Scientist: The target is an acyl-CoA thioesterase from Sutterellaceae.

Target sequence: MFDGITKFEVQVKPEDLDELNHVNNVVYMRWLEMAAREGSADAGWPTERYFREGLGAWVVRKHWIEYLRDCKLGDIIEVYTWVQEFSVSTSLRRYAMKVNGKLCCVAATEWVYIDLKTRRASELPEQVESCFRIVPADDPRLKELGIARPVRYLPTAMRTTHGA

Starting minibinder: NFYDNGHLLLDLHFPDPEINKKLEKVREEYLKKVKKAKESGDYDEEKAEKLFDDYFDKNMKLVKEYLKKNQ

This is the structural model for those sequences.
């Protein structure tokens, strides 16, 4: 049974580096996207399934990323991801990356679920939502794995709206 | 970011780089059309919906073809 925390590895390749031999920020974004796809697949919802069943697609609204340590050519990055919460049409997905047992990046993404029929943001279908395991910020496994470091973010729901 | 009228840019990504190239081209064409329509004052709700539906249709066609090949 999937427990809500996805882990996989990537290796820093020469094409990931900029002219200063730092991992390009766009590469970190690609790793977040990969992590989200892997996490959804572990829950039983790979990207292809959403489309084959005519349900929806996830699109990014916002990213928050904190870079804590440099990654070097050839480093093996342990990428962790989990869903911290759902809110109507959104998912707050968390990420942490480790190199040699130490955190090098922490991140969060606000994903919006788009219904393929209406082509608008919608509530998650029950059959999708029920397959995900929410991992709240105080889940003890996060500290045990060394991935509990928070990311400073301001979700859209924290801002004043016209009648909410 | 996102556009008016609840239209959201699809940022679909698959393991096959060829479909990703095609999806990117469709998105670039959509953004160009929106920009041109706004600059010419031809961007009301009806036009916005039409442009977005065409964009969405092109994405779905590419995804359908990809899934059929990889079934």
């Amino acid at each position: 049974m999937f427990d809500g925390i996805t882990k996989f590895e990537v290796q820093v390749k020469p094409e990931d580096l900029d002219e200063l031999n730092h991992v390009n920020n766009v590469v970190y974004m690609r790793w977040l996207e990969m992590a989200a796809r892997e996490g959804s697949a572990d829950a039983g919802w790979p990207t292809e399934r959403y489309f084959r069943e005519g349900l929806g697609a996830w699109v990014v609204r916002k990213h928050w990323i904190e870079y804590l340590r440099d990654c070097k050519l050839g480093d093996i990055i342990e990428v962790y991801t989990w869903v911290q919460e759902f809110s109507v049409s959104t998912s707050l997905r968390r990420y942490a990356m480790k190199v040699n047992g130490k955190l090098c990046c922490v991140a969060a993404t606000e994903w919006v679920y788009i219904d393929l029929k209406t082509r608008r943001a919608s509530e998650l279908p029950e059959q999708v939502e029920s397959c995900f395991r929410i991992v709240p910020a105080d889940d003890p496994r996060l500290k045990e794995l060394g991935i509990a470091r928070p990311v400073r973010y301001l979700p859209t729901a924290m801002r004043t709206t016209h009648g909410a | 970011n996102f556009y008016d009228n609840g239209h959201l840019l699809l940022d679909l990504h698959f393991p096959d780089p060829e479909i990703n190239k095609k999806l990117e081209k469709v998105r670039e064409e959509y953004l160009k059309k929106v920009k041109k329509a706004k600059e010419s004052g031809d961007y009301d709700e009806e036009k916005a919906e039409k442009l977005f539906d065409d964009y969405f249709d092109k994405n779905m066609k590419l995804v359908k073809e990809y899934l059929k090949k990889n079934q």

Colleague: All the structures and binding effects we discuss are computed, with none measured in a laboratory.

Scientist: In which direction does swapping the binder's F to E at position 56 push predicted binding?

Colleague: Sharply downward. F56, in the binder's second helix, rests against the target's L116 and R119. Glutamate might seem a good partner for arginine, but it gives up a broad nonpolar ring, and no reliable pose emerges.

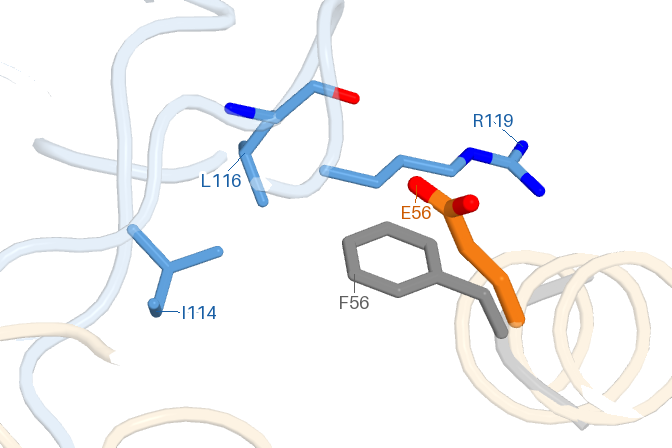
F to E at position 56, overlaid on the earlier pose near target I114, L116 and R119, with the old side chain gray, the new one orange and target residues blue. Only one of the repeated predictions is pictured each time, with dashes for its possible hydrogen bonds; some don't hold up in repeat predictions, and the text doesn't count them.

Scientist: Could F to Q at position 56 boost affinity?

Colleague: No, it is predicted to reduce it greatly, again without a trustworthy pose. Glutamine is neutral, so glutamate's charge is unlikely to be the whole problem.

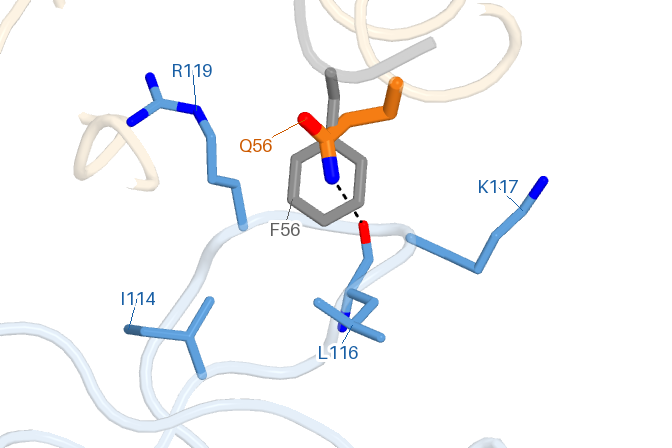
F to Q at position 56, with target I114, L116, K117 and R119.

Scientist: Imagine the starting binder with only F to A at position 56. How does its affinity compare?

Colleague: It is predicted to be far lower, with the binder's placement uncertain. Alanine is nonpolar but tiny, which suggests that covering the target's L116 and R119 takes bulk too. The starting design remains the incumbent.

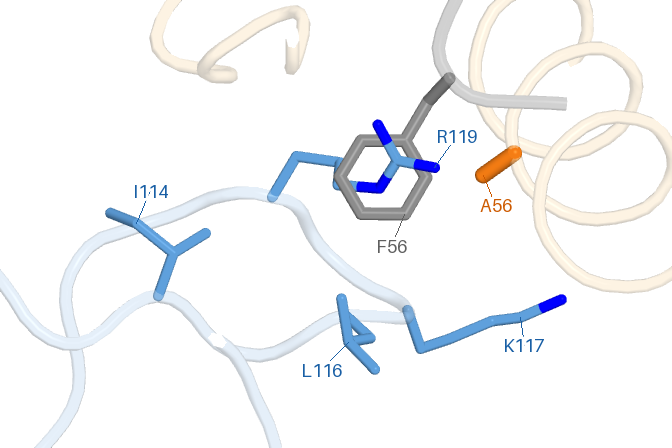
F to A at position 56, with target I114, L116, K117 and R119.

Scientist: Would G to P at position 6, V to P at 26 and V to I at 63 together strengthen the grip?

Colleague: No, the predicted grip weakens, so all are dropped. Binder I63 meets target F51 as valine does, while neither proline makes a lasting contact. The pose shifts: binder L9 gains a backbone hydrogen bond with target V60, but binder D53 loses its salt bridge and hydrogen bond to target R119. Proline could disturb the first helix at 26 or stiffen the loop at 6, though no swap can be singled out.

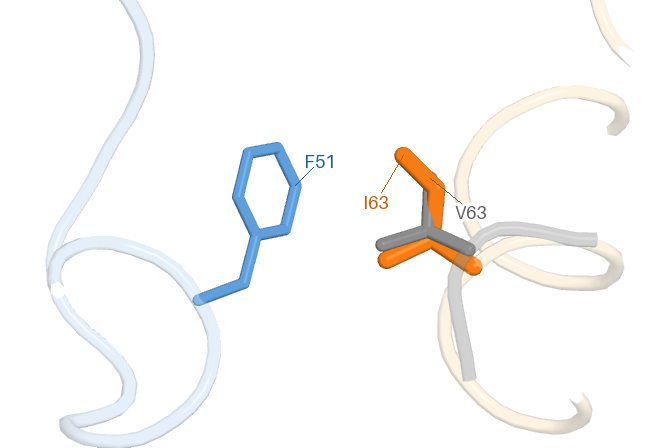
V to I at position 63, with target F51.

Scientist: Which way do L to I at positions 8 and 9, plus E to D at 49, move binding?

Colleague: Hardly anywhere in the prediction, and the incumbent stays. In the binder's loop, I8 keeps target V59 and trades V112 for I114, while position 9 still only grazes V59. Binder D49 preserves the salt bridge to target R120. Similar side chains seem to do similar jobs here.

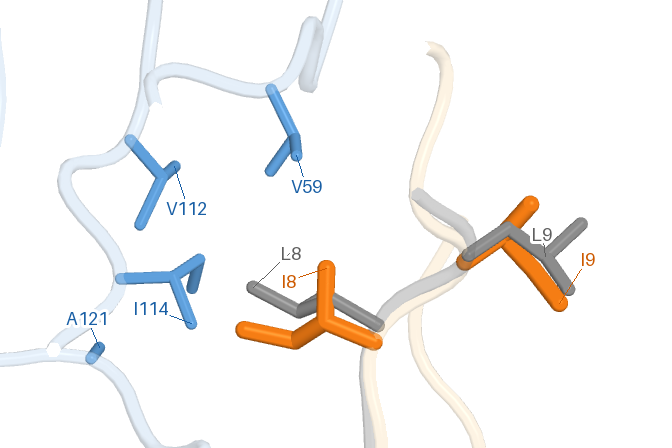
L to I at positions 8 and 9, with target V59, V112, I114 and A121.

Scientist: Could F to M at position 14 improve binding?

Colleague: No, predicted binding stays about level, so F14 is retained. Methionine lies against target T47 and F51 just as phenylalanine does, suggesting that this loop position accepts a sizable nonpolar side chain without a ring.

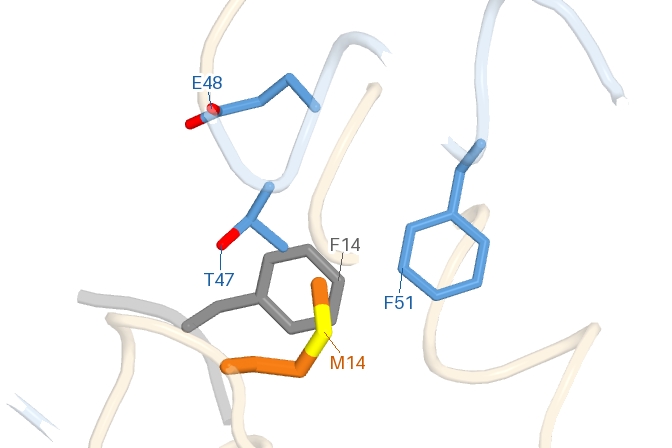
F to M at position 14, with target T47, E48 and F51.

Scientist: Suppose a candidate differs only by F to W at position 52. How does it compare?

Colleague: Its predicted affinity is higher, and it becomes the incumbent. Binder F52, in the second helix, only brushes target R119 and R120, and tryptophan adds just a light touch on V59. But the pose shifts: binder D4 forms a salt bridge with target R61, binder L8 leans on that arginine, and binder L9 hydrogen-bonds with target V60, backbone to backbone. Some packing is lost, including binder F14 on target F51. The larger ring may help by reseating the loop.

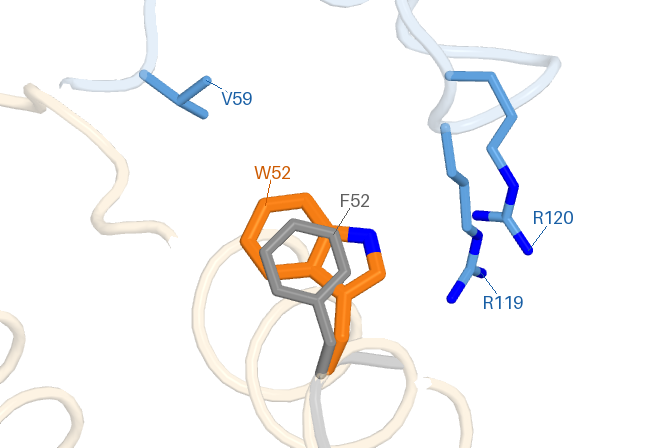
F to W at position 52, with the old binder overlaid on the new pose beside target V59, R119 and R120.

Scientist: Would F to N at position 14 tighten the hold?

Colleague: No, the modelled hold loosens, and we keep phenylalanine. In the incumbent, binder F14 sits against target T47 and E48, whereas asparagine finds no stable partner. The binder moves, losing the D4 and L8 contacts with target R61. Given that methionine is tolerated earlier, asparagine is probably too short and polar.

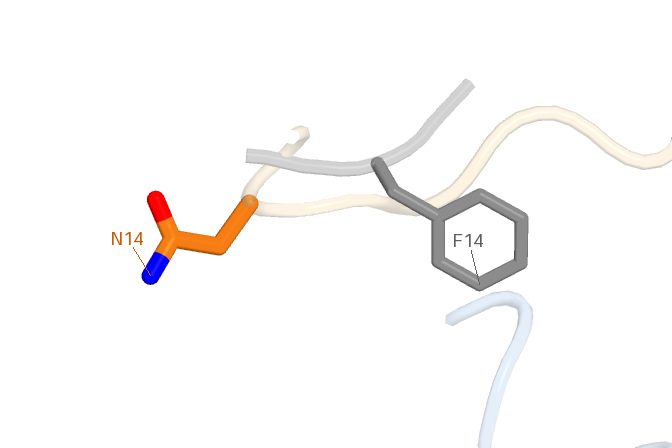
F to N at position 14, with the old binder overlaid on the new pose and no target residue near enough to draw.

Scientist: Where do H to P at position 7, D to P at 11 and K to A at 35 take binding?

Colleague: Upward, by prediction, and all three enter the incumbent. Binder P7 skims target V59, where histidine has no steady contact, and position 35 stays off the interface. Binder D11 gives up a salt bridge to target R37, a backbone hydrogen bond to W58 and contact with W111, while its replacement rests on target E33. Binder L8 gains a backbone hydrogen bond with target V60, and binder L10 settles against target E33 and A36. The prolines may hold the loop in a useful shape, but the credit cannot be divided.

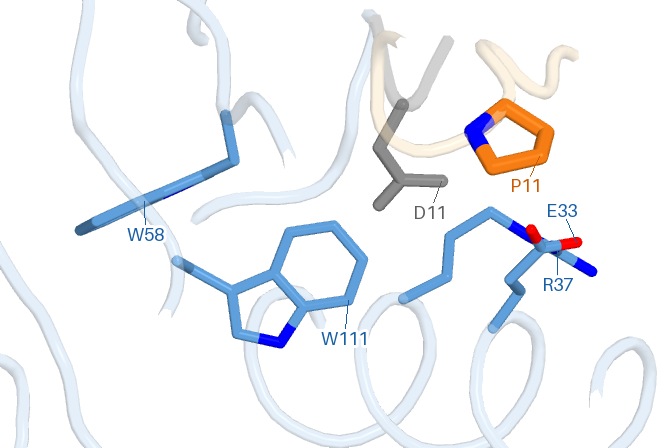
D to P at position 11, with target E33, R37, W58 and W111.

Scientist: Could L to M at position 8, H to S at 13 and D to Q at 57 raise affinity?

Colleague: No, predicted affinity falls steeply, and the incumbent stands. Binder M8 keeps the backbone bond to target V60. Binder S13 still meets target R37 but lacks histidine's hydrogen bond to the target at T47. Neutral Q57 cannot form the salt bridge that binder D57 makes with target R119. Either loss could matter, and this candidate does not separate them.

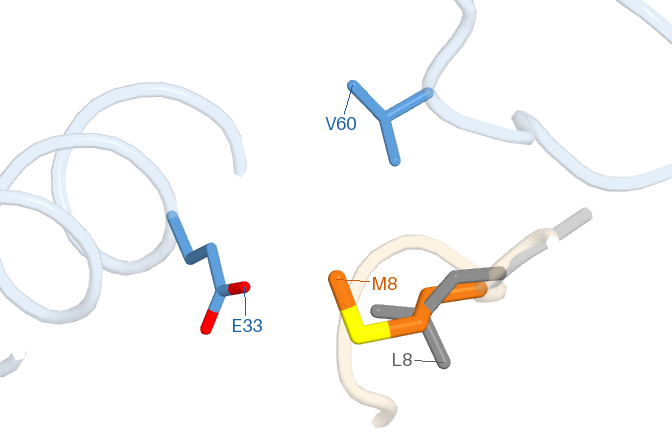
L to M at position 8, with target E33 and V60.

Scientist: Imagine the incumbent with F to H at position 56. How does that fare?

Colleague: Far worse in predicted affinity, with no dependable pose, so it is set aside. Binder F56 now covers target I114 as well as L116 and R119. Histidine is aromatic but smaller and more polar. Together with glutamate, glutamine and alanine, it points to a need for a large hydrophobic face.

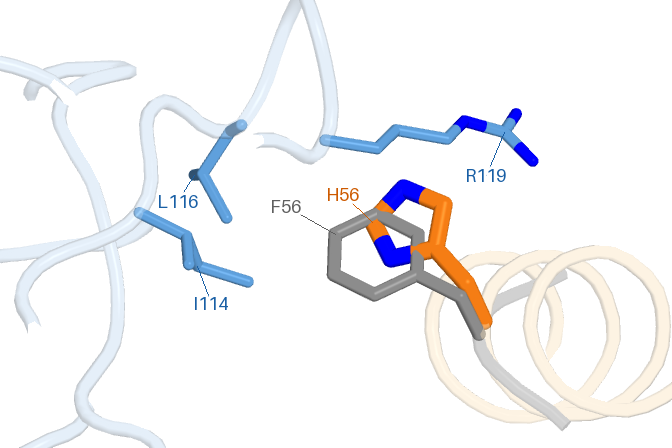
F to H at position 56, overlaid on the earlier pose beside target I114, L116 and R119.

Scientist: Would F to Y at position 2, Y to W at 3 and L to I at 12 firm up the grip?

Colleague: No, the computed grip stays roughly where it is, and none is kept. Binder Y2 sits more fully on target V59 than phenylalanine does, but binder W3 loses tyrosine's hydrogen bond to target R120. Binder I12 keeps target F51 and lets go of T47. Gains and losses may cancel.

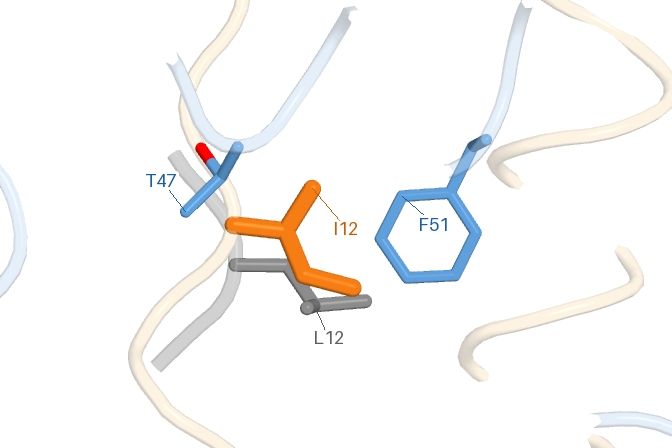
L to I at position 12, with target T47 and F51.

Scientist: In which direction does L to E at position 67 push binding?

Colleague: Downward in the prediction, so leucine stays. Near the end of the second helix, binder L67 nestles against target F51 and R52. Glutamate scarcely reaches either and makes no salt bridge with the arginine, while binder N70 loses its hydrogen bond to that same residue. Nonpolar packing appears to suit this spot better than an opposite charge.

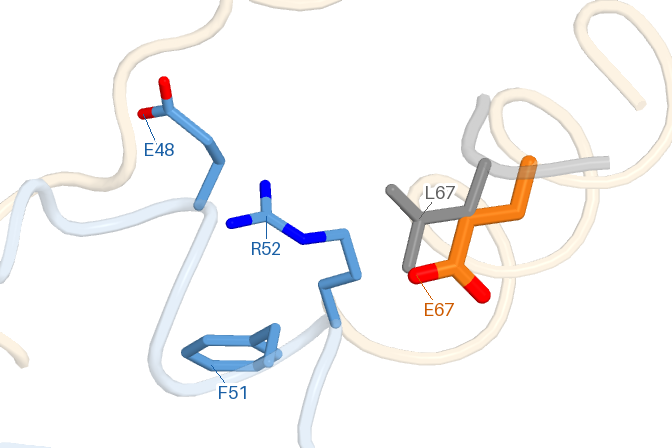
L to E at position 67, with target E48, F51 and R52.

Scientist: Could going back from W to F at position 52 boost binding?

Colleague: No, it is expected to reduce it, and tryptophan stays. In the incumbent, binder W52 presses against target V59 and I114, which the smaller phenylalanine only grazes. That agrees with the earlier comparison and suggests that the extra reach matters.

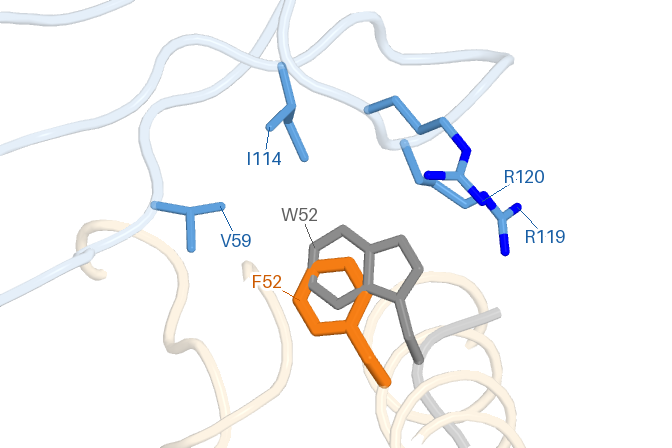
W to F at position 52, with target V59, I114, R119 and R120.

Scientist: Picture a candidate with H to D at position 13, F to N at 14 and R to Y at 27. How does it compare?

Colleague: Its predicted affinity is much lower, so the incumbent holds. Binder D13 gains a salt bridge with target R37, but sits near the like-charged target E38 and loses the hydrogen bond to T47. Binder N14 again loses contact with target T47 and E48. In the first helix, binder Y27 forfeits arginine's salt bridge to target E33. Asparagine at 14 is unfavorable alone in an earlier design, so it probably contributes, but the other shares are unknown.

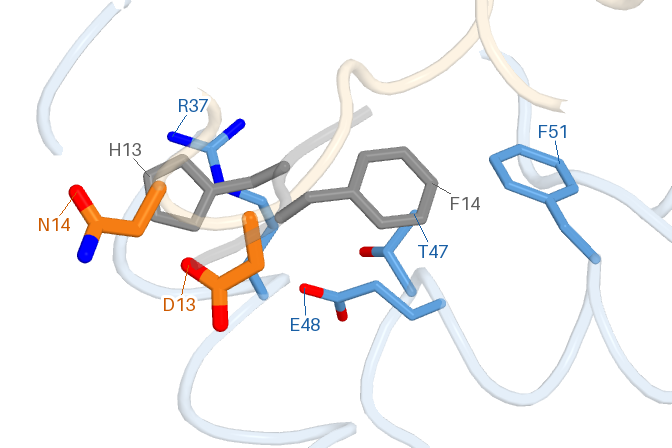
H to D at position 13 and F to N at 14, with target R37, T47, E48 and F51.

Scientist: Would L to E at position 9 strengthen the grip?

Colleague: Yes, the predicted grip strengthens, making this the incumbent. Binder L9 only skims the target's strands at A57, W58, V59 and I114. With glutamate, the backbone hydrogen bond to target V60 passes from binder position 8 to 9. Binder L8 now lies on target V59 and R61, and binder P11 on target V60. The new charge sits near target E33, which should repel it, so the benefit may come from the rearranged loop, though the contacts do not fully explain it.

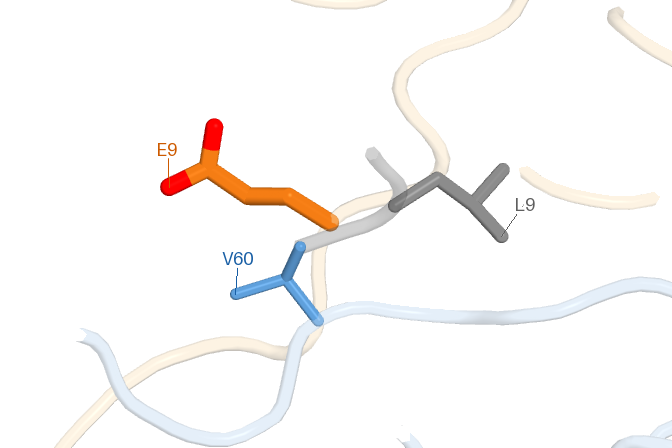
L to E at position 9, with the old binder overlaid on the new pose beside target V60.

Scientist: Which design is best overall?

Colleague: This incumbent, predicted to bind far better than the start, with a confidently modelled interface. It carries H to P at position 7, L to E at 9, D to P at 11, K to A at 35 and F to W at 52.

Final sequence: NFYDNGPLELPLHFPDPEINKKLEKVREEYLKKVAKAKESGDYDEEKAEKLWDDYFDKNMKLVKEYLKKNQ

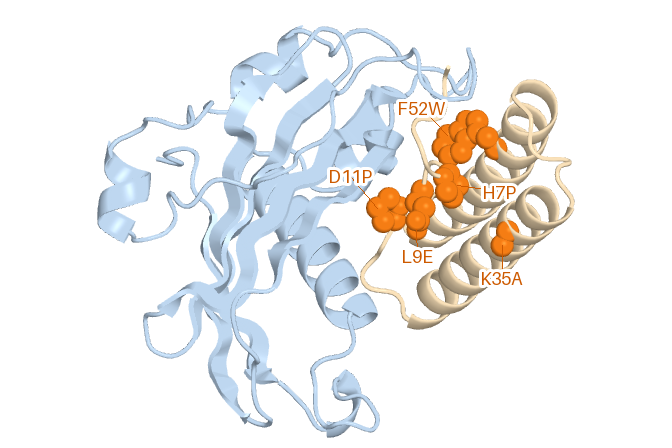
The whole final complex, with the target pale blue, the binder pale orange and side chains that differ from the start as orange spheres.

Scientist: So what does this target want from a binder?

Colleague: The predictions favor large hydrophobic rings on the second helix: F56 against target I114, L116 and R119, and W52 against target V59 and I114. They also favor nonpolar cover around target F51, supplied by binder L12, F14, M60, V63 and L67, with methionine tolerated at 14.

The best model pairs binder E49 and D53 with target R120, binder D57 with target R119, and binder E24 and R27 with target R30 and E33 respectively, though none of these salt bridges is tested alone. Its loop has E9 bonding through the backbone to target V60, and prolines at 7 and 11, favored only as part of a group.

The predictions argue against small or polar residues at 56, a smaller ring at 52, asparagine at 14 and glutamate at 67. At both 56 and 67, nonpolar packing is favored over an acid, even with a target arginine close by.